Substitutions in a nanobody against a lipocalin-like domain-containing protein

The target, a lipocalin-like domain-containing protein: MKKRITLLSLLFLVATTIISCKKDTTSLKARMMGKWMISKIETTGYTAAETLNDPTKLNGTVTYGSTADYIDFKSNNDDQVELSLKGNRTIGTYTITYEDQFTMDLNDGLNYAAVNSITTTQFQFTSTINNRIKKVYYLTK

The starting nanobody: QLQLVESGGGLVQAGGSMRLSCAASRNIEDFIVGWHRQAPGKQRELVAKILDQAIAYADSVKGRFTISRDNTKNTVYLQMNSLKVEDTAVYYCAAWQLFTTTSYWGQGTQVTVSS

Modelled complex:
Amino acid sequence: MKKRITLLSLLFLVATTIISCKKDTTSLKARMMGKWMISKIETTGYTAAETLNDPTKLNGTVTYGSTADYIDFKSNNDDQVELSLKGNRTIGTYTITYEDQFTMDLNDGLNYAAVNSITTTQFQFTSTINNRIKKVYYLTK
Amino acid sequence: QLQLVESGGGLVQAGGSMRLSCAASRNIEDFIVGWHRQAPGKQRELVAKILDQAIAYADSVKGRFTISRDNTKNTVYLQMNSLKVEDTAVYYCAAWQLFTTTSYWGQGTQVTVSS
């Protein structure tokens, strides 16, 4: 009895150590590629003057979560990104710039994005526009 | 098309409270909805606007006015507290459809604050 339990403990320890030491070598592009549903977007950085002068500019959180709310990072030849918010579609391009960073060229200009977290089912990133407008995207698959 | 109808205006003494309502003819969840006001001889100015949890106020009304919405009634409210004579104006409800330049305006409701 002691001998069998000791052997199982050693095998379990080796298996857990090997799993713990392995790093995910999957590229950011491979992990982020495809269609993600948008649950919410948090916006900061607009000034009071901007919000007063442009009816479309607001700081704060807007919830999404319908099938019309998605972002799709395509792997076609042009690396297109499709953004749909409440059914309004925009087509742009994206470029991986570093291990956890990418850019998006969308209708609001060039977005510099940094990955906050990404798993197979959840993806959160912060996009910065003009060095001050920040949008945090909360995505699910 | 979207129709907006304001109500709740009238005469109130300074320091009093009043609640304006903006009833929409259809669902407005996809619209930024706001209250604007125009006092005699002045340009129209934004008072407050709302989309979901995103809200903005003009500095002149912060802490005194509260914008809110009830999506089940397609209605946006402006609660005005601690009213001042300088709040006297015609108040307009306006809505901007997201991702377009299209806007819709109500006819306005008069608010008169007496000293």

The site spans the target's helical Thr51 and Leu52, the loop from Asp54 to Gly60, the strand from Thr61 to Thr63, and a turn around Lys86. Initially, the nanobody's CDR2 meets the loop and strand, while CDR3 reaches the turn. Numbering is sequential along each chain, with no antibody scheme, and every substitution is in the nanobody. All structures and binding outcomes here are computed, not measured.

Step 1 puts asparagine in place of Ile50 and proline in place of Ile55, giving a far poorer predicted binder. Both isoleucines only graze target Leu58, and the variant cannot be placed reliably. A polar residue at 50 or proline's constrained backbone may distort CDR2.

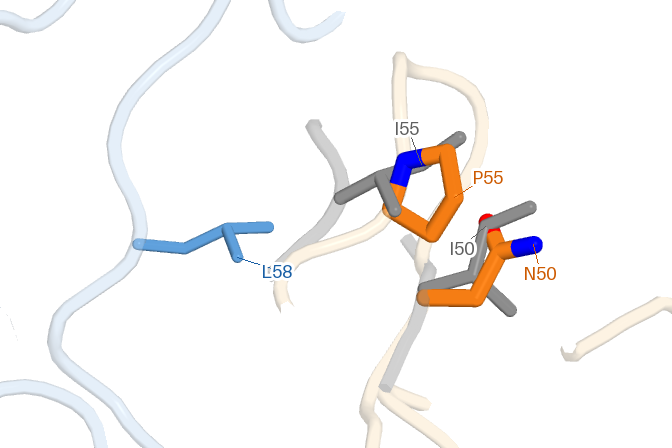
Asparagine at 50 and proline at 55 near target Leu58, with old side chains gray, new ones orange and target residues blue. In every panel, a dashed line is a polar contact in that particular model; the text counts only contacts that most of the models share.

With histidine in place of Ile55 and valine in place of Leu98, step 2 is less likely to bind, by the model. His55 gains a backbone hydrogen bond with target Asn59, but the shorter Val98 loses leucine's packing against target Lys86, which may outweigh that gain.

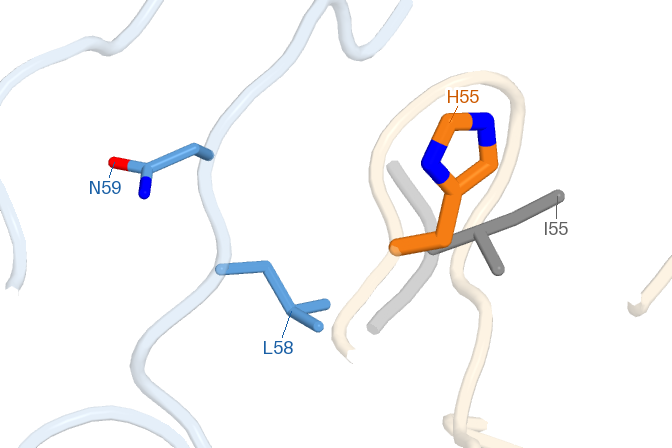
Histidine in place of Ile55, beside target Leu58 and Asn59.

Step 3 tries phenylalanine in place of Leu98 and arginine in place of Thr101, and is a better predicted binder. Phe98 still meets target Lys86, adding packing and a hydrogen bond from its own backbone to target Asn88. Where threonine has no lasting contact, the long arginine hydrogen-bonds to target Asn88 and the Arg89 backbone. This fuller hold on the turn plausibly offsets binder Phe99 leaving target Leu85 and Asn88. Both substitutions enter the baseline, the best design so far.

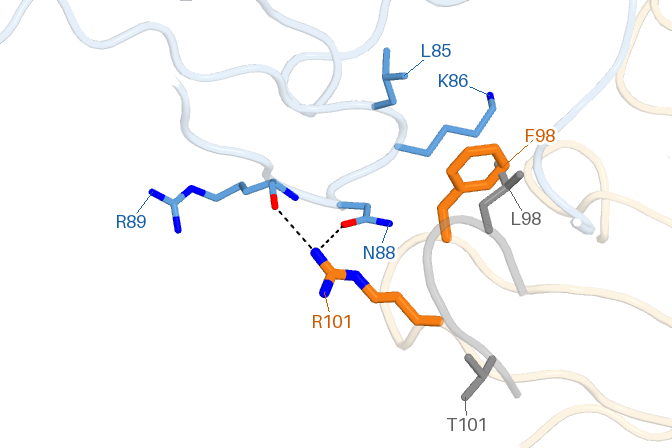
Phenylalanine at 98 and arginine at 101, with target Leu85, Lys86, Asn88 and Arg89.

In step 4, isoleucine in place of Lys49, leucine in place of Ala54 and glutamate in place of Ile55 make binding much less likely, by the model. Lys49 hydrogen-bonds to the target backbone at Thr51, Asp54, Pro55 and Lys57, whereas isoleucine can only pack. Positions 54 and 55 also lose their backbone bonds to target Thr61 and Asn59, and the nanobody shifts.

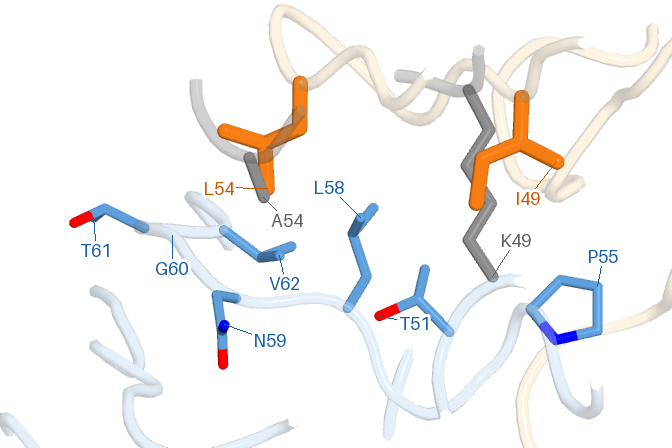
Isoleucine at 49 and leucine at 54, with target Thr51, Pro55 and Leu58 through Val62.

Step 5 uses phenylalanine in place of both Ile32 and Lys49, plus leucine in place of Ala54, and is a far poorer predicted binder. No credible complex emerges. The original residues all lie against target Leu58, so crowding there may compound the loss of lysine's amine.

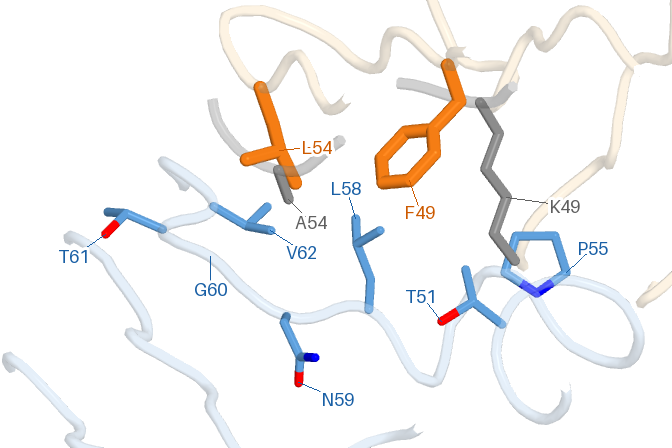
Phenylalanine at 49 and leucine at 54, with target Thr51, Pro55 and Leu58 through Val62.

Serine in place of Lys49, tyrosine in place of Leu51 and leucine in place of Ala56 leave step 6 much less likely to bind, by the model. Tyr51 keeps target Val62 but loses Lys86, and Leu56 adds packing against target Ala48. Serine, though polar, seems too short to reproduce lysine's bonds to the target loop.

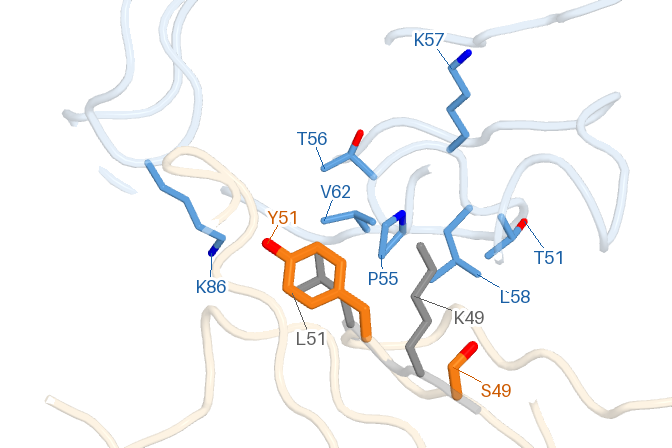
Serine at 49 and tyrosine at 51, with target residues including Thr51, Leu58, Val62 and Lys86.

Step 7 has serine in place of Asp52, valine in place of Ile55 and methionine in place of Phe98, and is about as good a predicted binder as the baseline. Serine preserves the hydrogen bonds to target Thr63. Val55 and Met98 make only glancing contacts, perhaps balanced by a new salt bridge from binder Arg101 to target Asp54 and renewed packing by binder Phe99. The baseline stays.

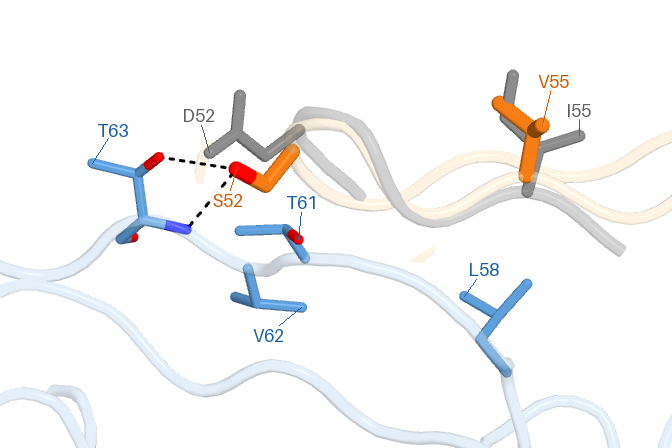
Serine at 52 and valine at 55, with target Leu58 and Thr61 through Thr63.

Step 8, with leucine in place of Ile32, leucine in place of Ala54 and valine in place of Phe98, yields a far poorer predicted binder. It has no dependable placement. Ala54 sits against target Leu58 and Gly60, where the backbones pair, so leucine may not fit, although the other substitutions could contribute.

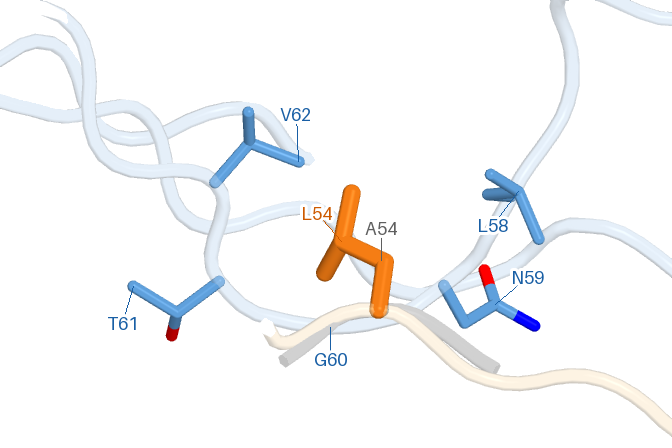
Leucine in place of Ala54, overlaid on the baseline pose beside target Leu58 through Val62.

Step 9 puts threonine in place of Ile32, valine in place of Ala56 and glutamine in place of Trp96, and binding becomes far less likely, by the model. The complex is too uncertain to read. Ile32 and Trp96 together cover target Pro55, Thr56 and Leu58, a surface that polar replacements may suit poorly. Valine also adds bulk where alanine meets target Thr51.

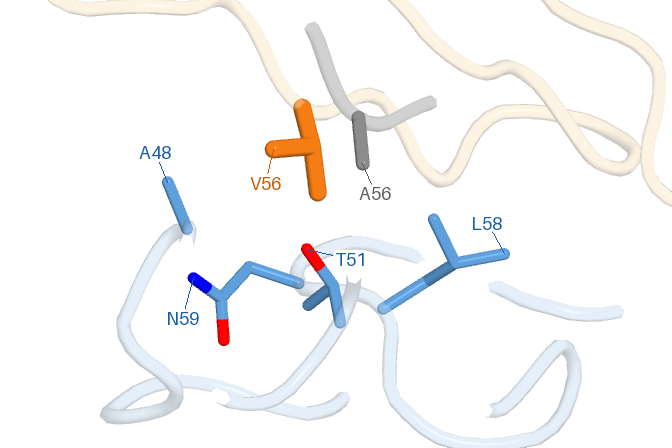
Valine in place of Ala56, with target Ala48, Thr51, Leu58 and Asn59.

Glutamate in place of both Gln53 and Ala56, with threonine in place of Ile55, makes step 10 a much poorer predicted binder. Glu56 gains hydrogen bonds to target Asn59, but positions 53 and 55 lose their backbone pairing with target Thr61 and Asn59. Binder Arg101 also loses its bond to target Asn88 while bridging to Asp54. The new polar contacts apparently cannot replace the old.

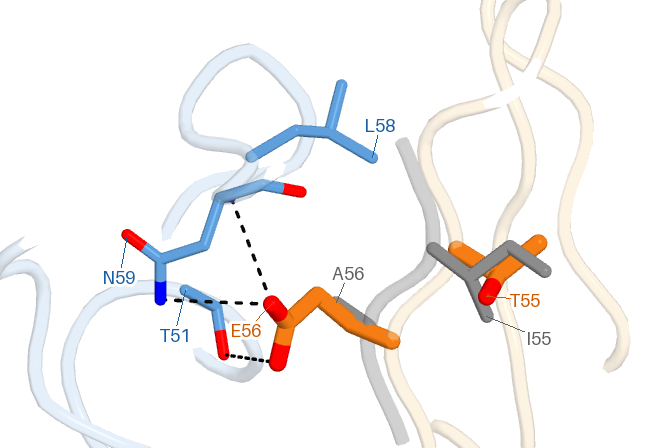
Glutamate at 56 and threonine at 55, with target Thr51, Leu58 and Asn59.

Step 11 takes asparagine in place of Asp30, leucine in place of Ile32 and valine in place of Leu51, and is far less likely to bind, by the model. Neutral Asn30 gives up a salt bridge with target Lys86. Val51 trades target Val62 and Lys86 for Leu58, while Leu32 trades target Thr56 for Pro55. The weaker hold on that lysine is one plausible cause.

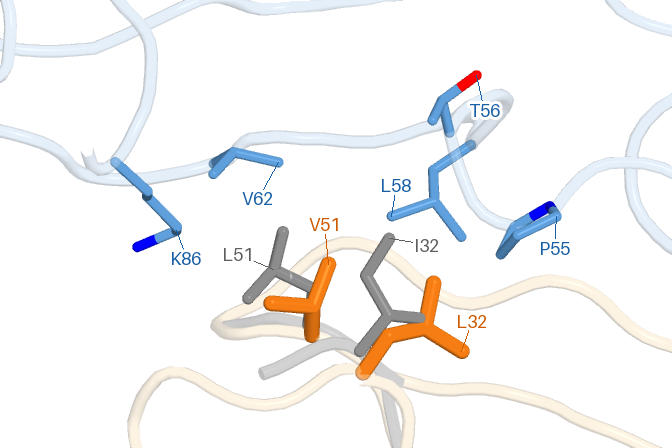
Valine at 51 and leucine at 32, with target Pro55, Thr56, Leu58, Val62 and Lys86.

In step 12, serine in place of Asp52, leucine in place of Phe98 and alanine in place of Phe99 produce a better predicted binder. Ser52 retains the bond to the backbone of target Thr63, Leu98 keeps the packing against target Lys86 and the bond to Asn88, and Ala99 still meets target Gly87. The rings seem dispensable, but the contacts do not explain the improvement. All three join the baseline.

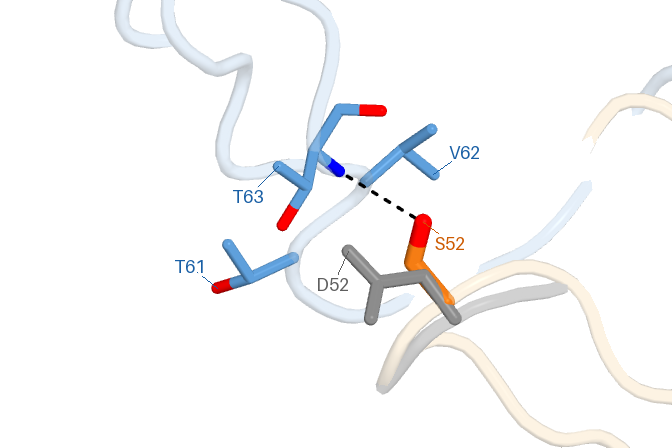
Serine in place of Asp52, beside target Thr61, Val62 and Thr63.

Step 13 brings valine in place of Ile32, glutamate in place of Gln53 and tyrosine in place of Trp96, and is more likely to bind, by the model. Position 32 remains at the fringe of the target loop. Glu53 keeps the backbone bond to target Thr61, losing the packing there and a bond to Thr63. Tyr96 rests against target Pro55 but no longer Thr56. No new contact accounts for the gain, and all three carry forward.

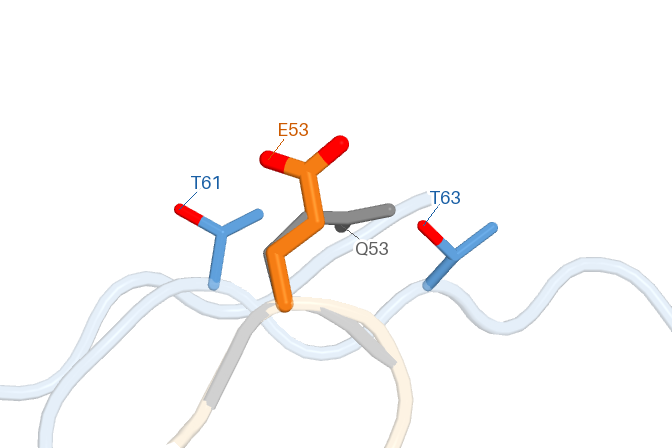
Glutamate in place of Gln53, beside target Thr61 and Thr63.

With asparagine in place of Glu53 and isoleucine in place of Ala54, step 14 is a far poorer predicted binder. No reliable arrangement is found. Both original residues pair with the backbone of target Thr61, and a branched isoleucine may force the chains apart.

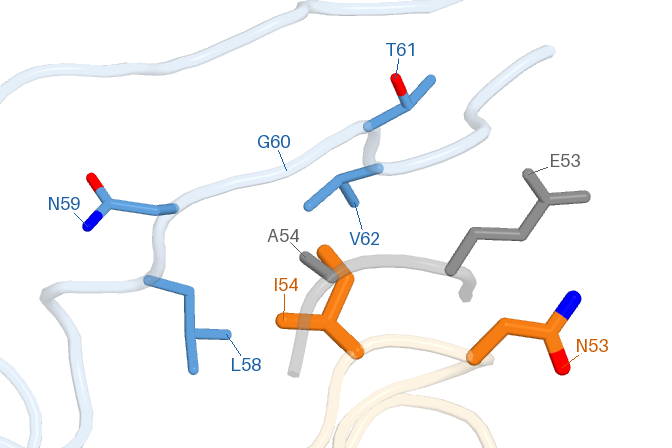
Isoleucine at 54 and asparagine at 53, with target Leu58 through Val62.

Step 15 combines leucine in place of Ala54, threonine in place of Leu98 and leucine in place of Ala99, and is much less likely to bind, by the model. The variant lacks a trustworthy pose. The leucines may crowd target Gly60 and Gly87, while threonine offers less nonpolar surface to target Thr56 and Lys86.

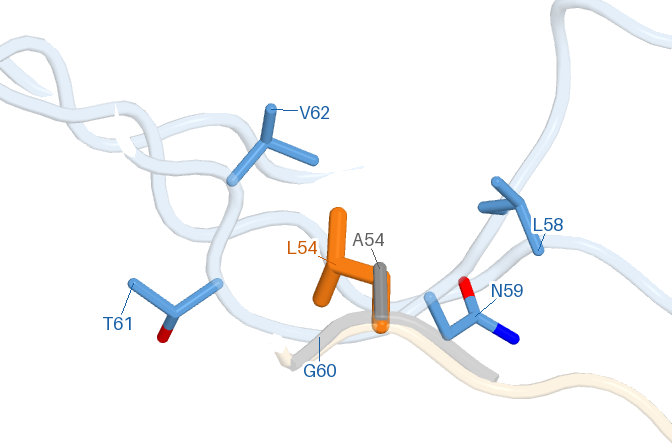
Leucine in place of Ala54, superimposed on the baseline pose with target Leu58 through Val62.

The best design comes from step 13 and is a far better predicted binder than the start, with a confidently modelled interface. It differs by Val32, Ser52, Glu53, Tyr96, Ala99 and Arg101.

Its sequence: QLQLVESGGGLVQAGGSMRLSCAASRNIEDFVVGWHRQAPGKQRELVAKILSEAIAYADSVKGRFTISRDNTKNTVYLQMNSLKVEDTAVYYCAAYQLATRTSYWGQGTQVTVSS

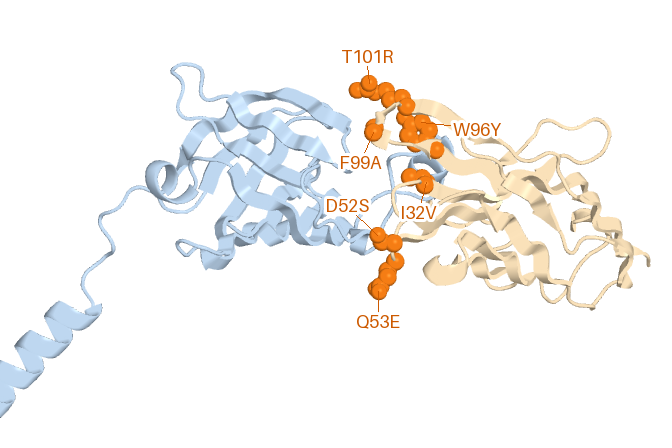
The whole final complex, with the target pale blue, the nanobody pale orange and changed side chains as orange spheres.

The predictions favor a CDR2 that reads the target's backbone: a long, positive Lys49 for the loop, a short polar residue at 52 for target Thr63, and backbone pairing from positions 53 to 55 with target Thr61 and Asn59. Around the turn, they favor acidic Asp30 and a sizeable hydrophobic residue at 98 against target Lys86, with Arg101 reaching target Asn88 and alanine sufficing at 99. Binder Leu51 against target Val62 and an aromatic residue at 96 against target Pro55 supply further packing.

The predictions argue most consistently against replacing binder Lys49 or enlarging Ala54. Every variant doing either is a far poorer predicted binder, though substitutions always come in groups, so each position's role remains an inference.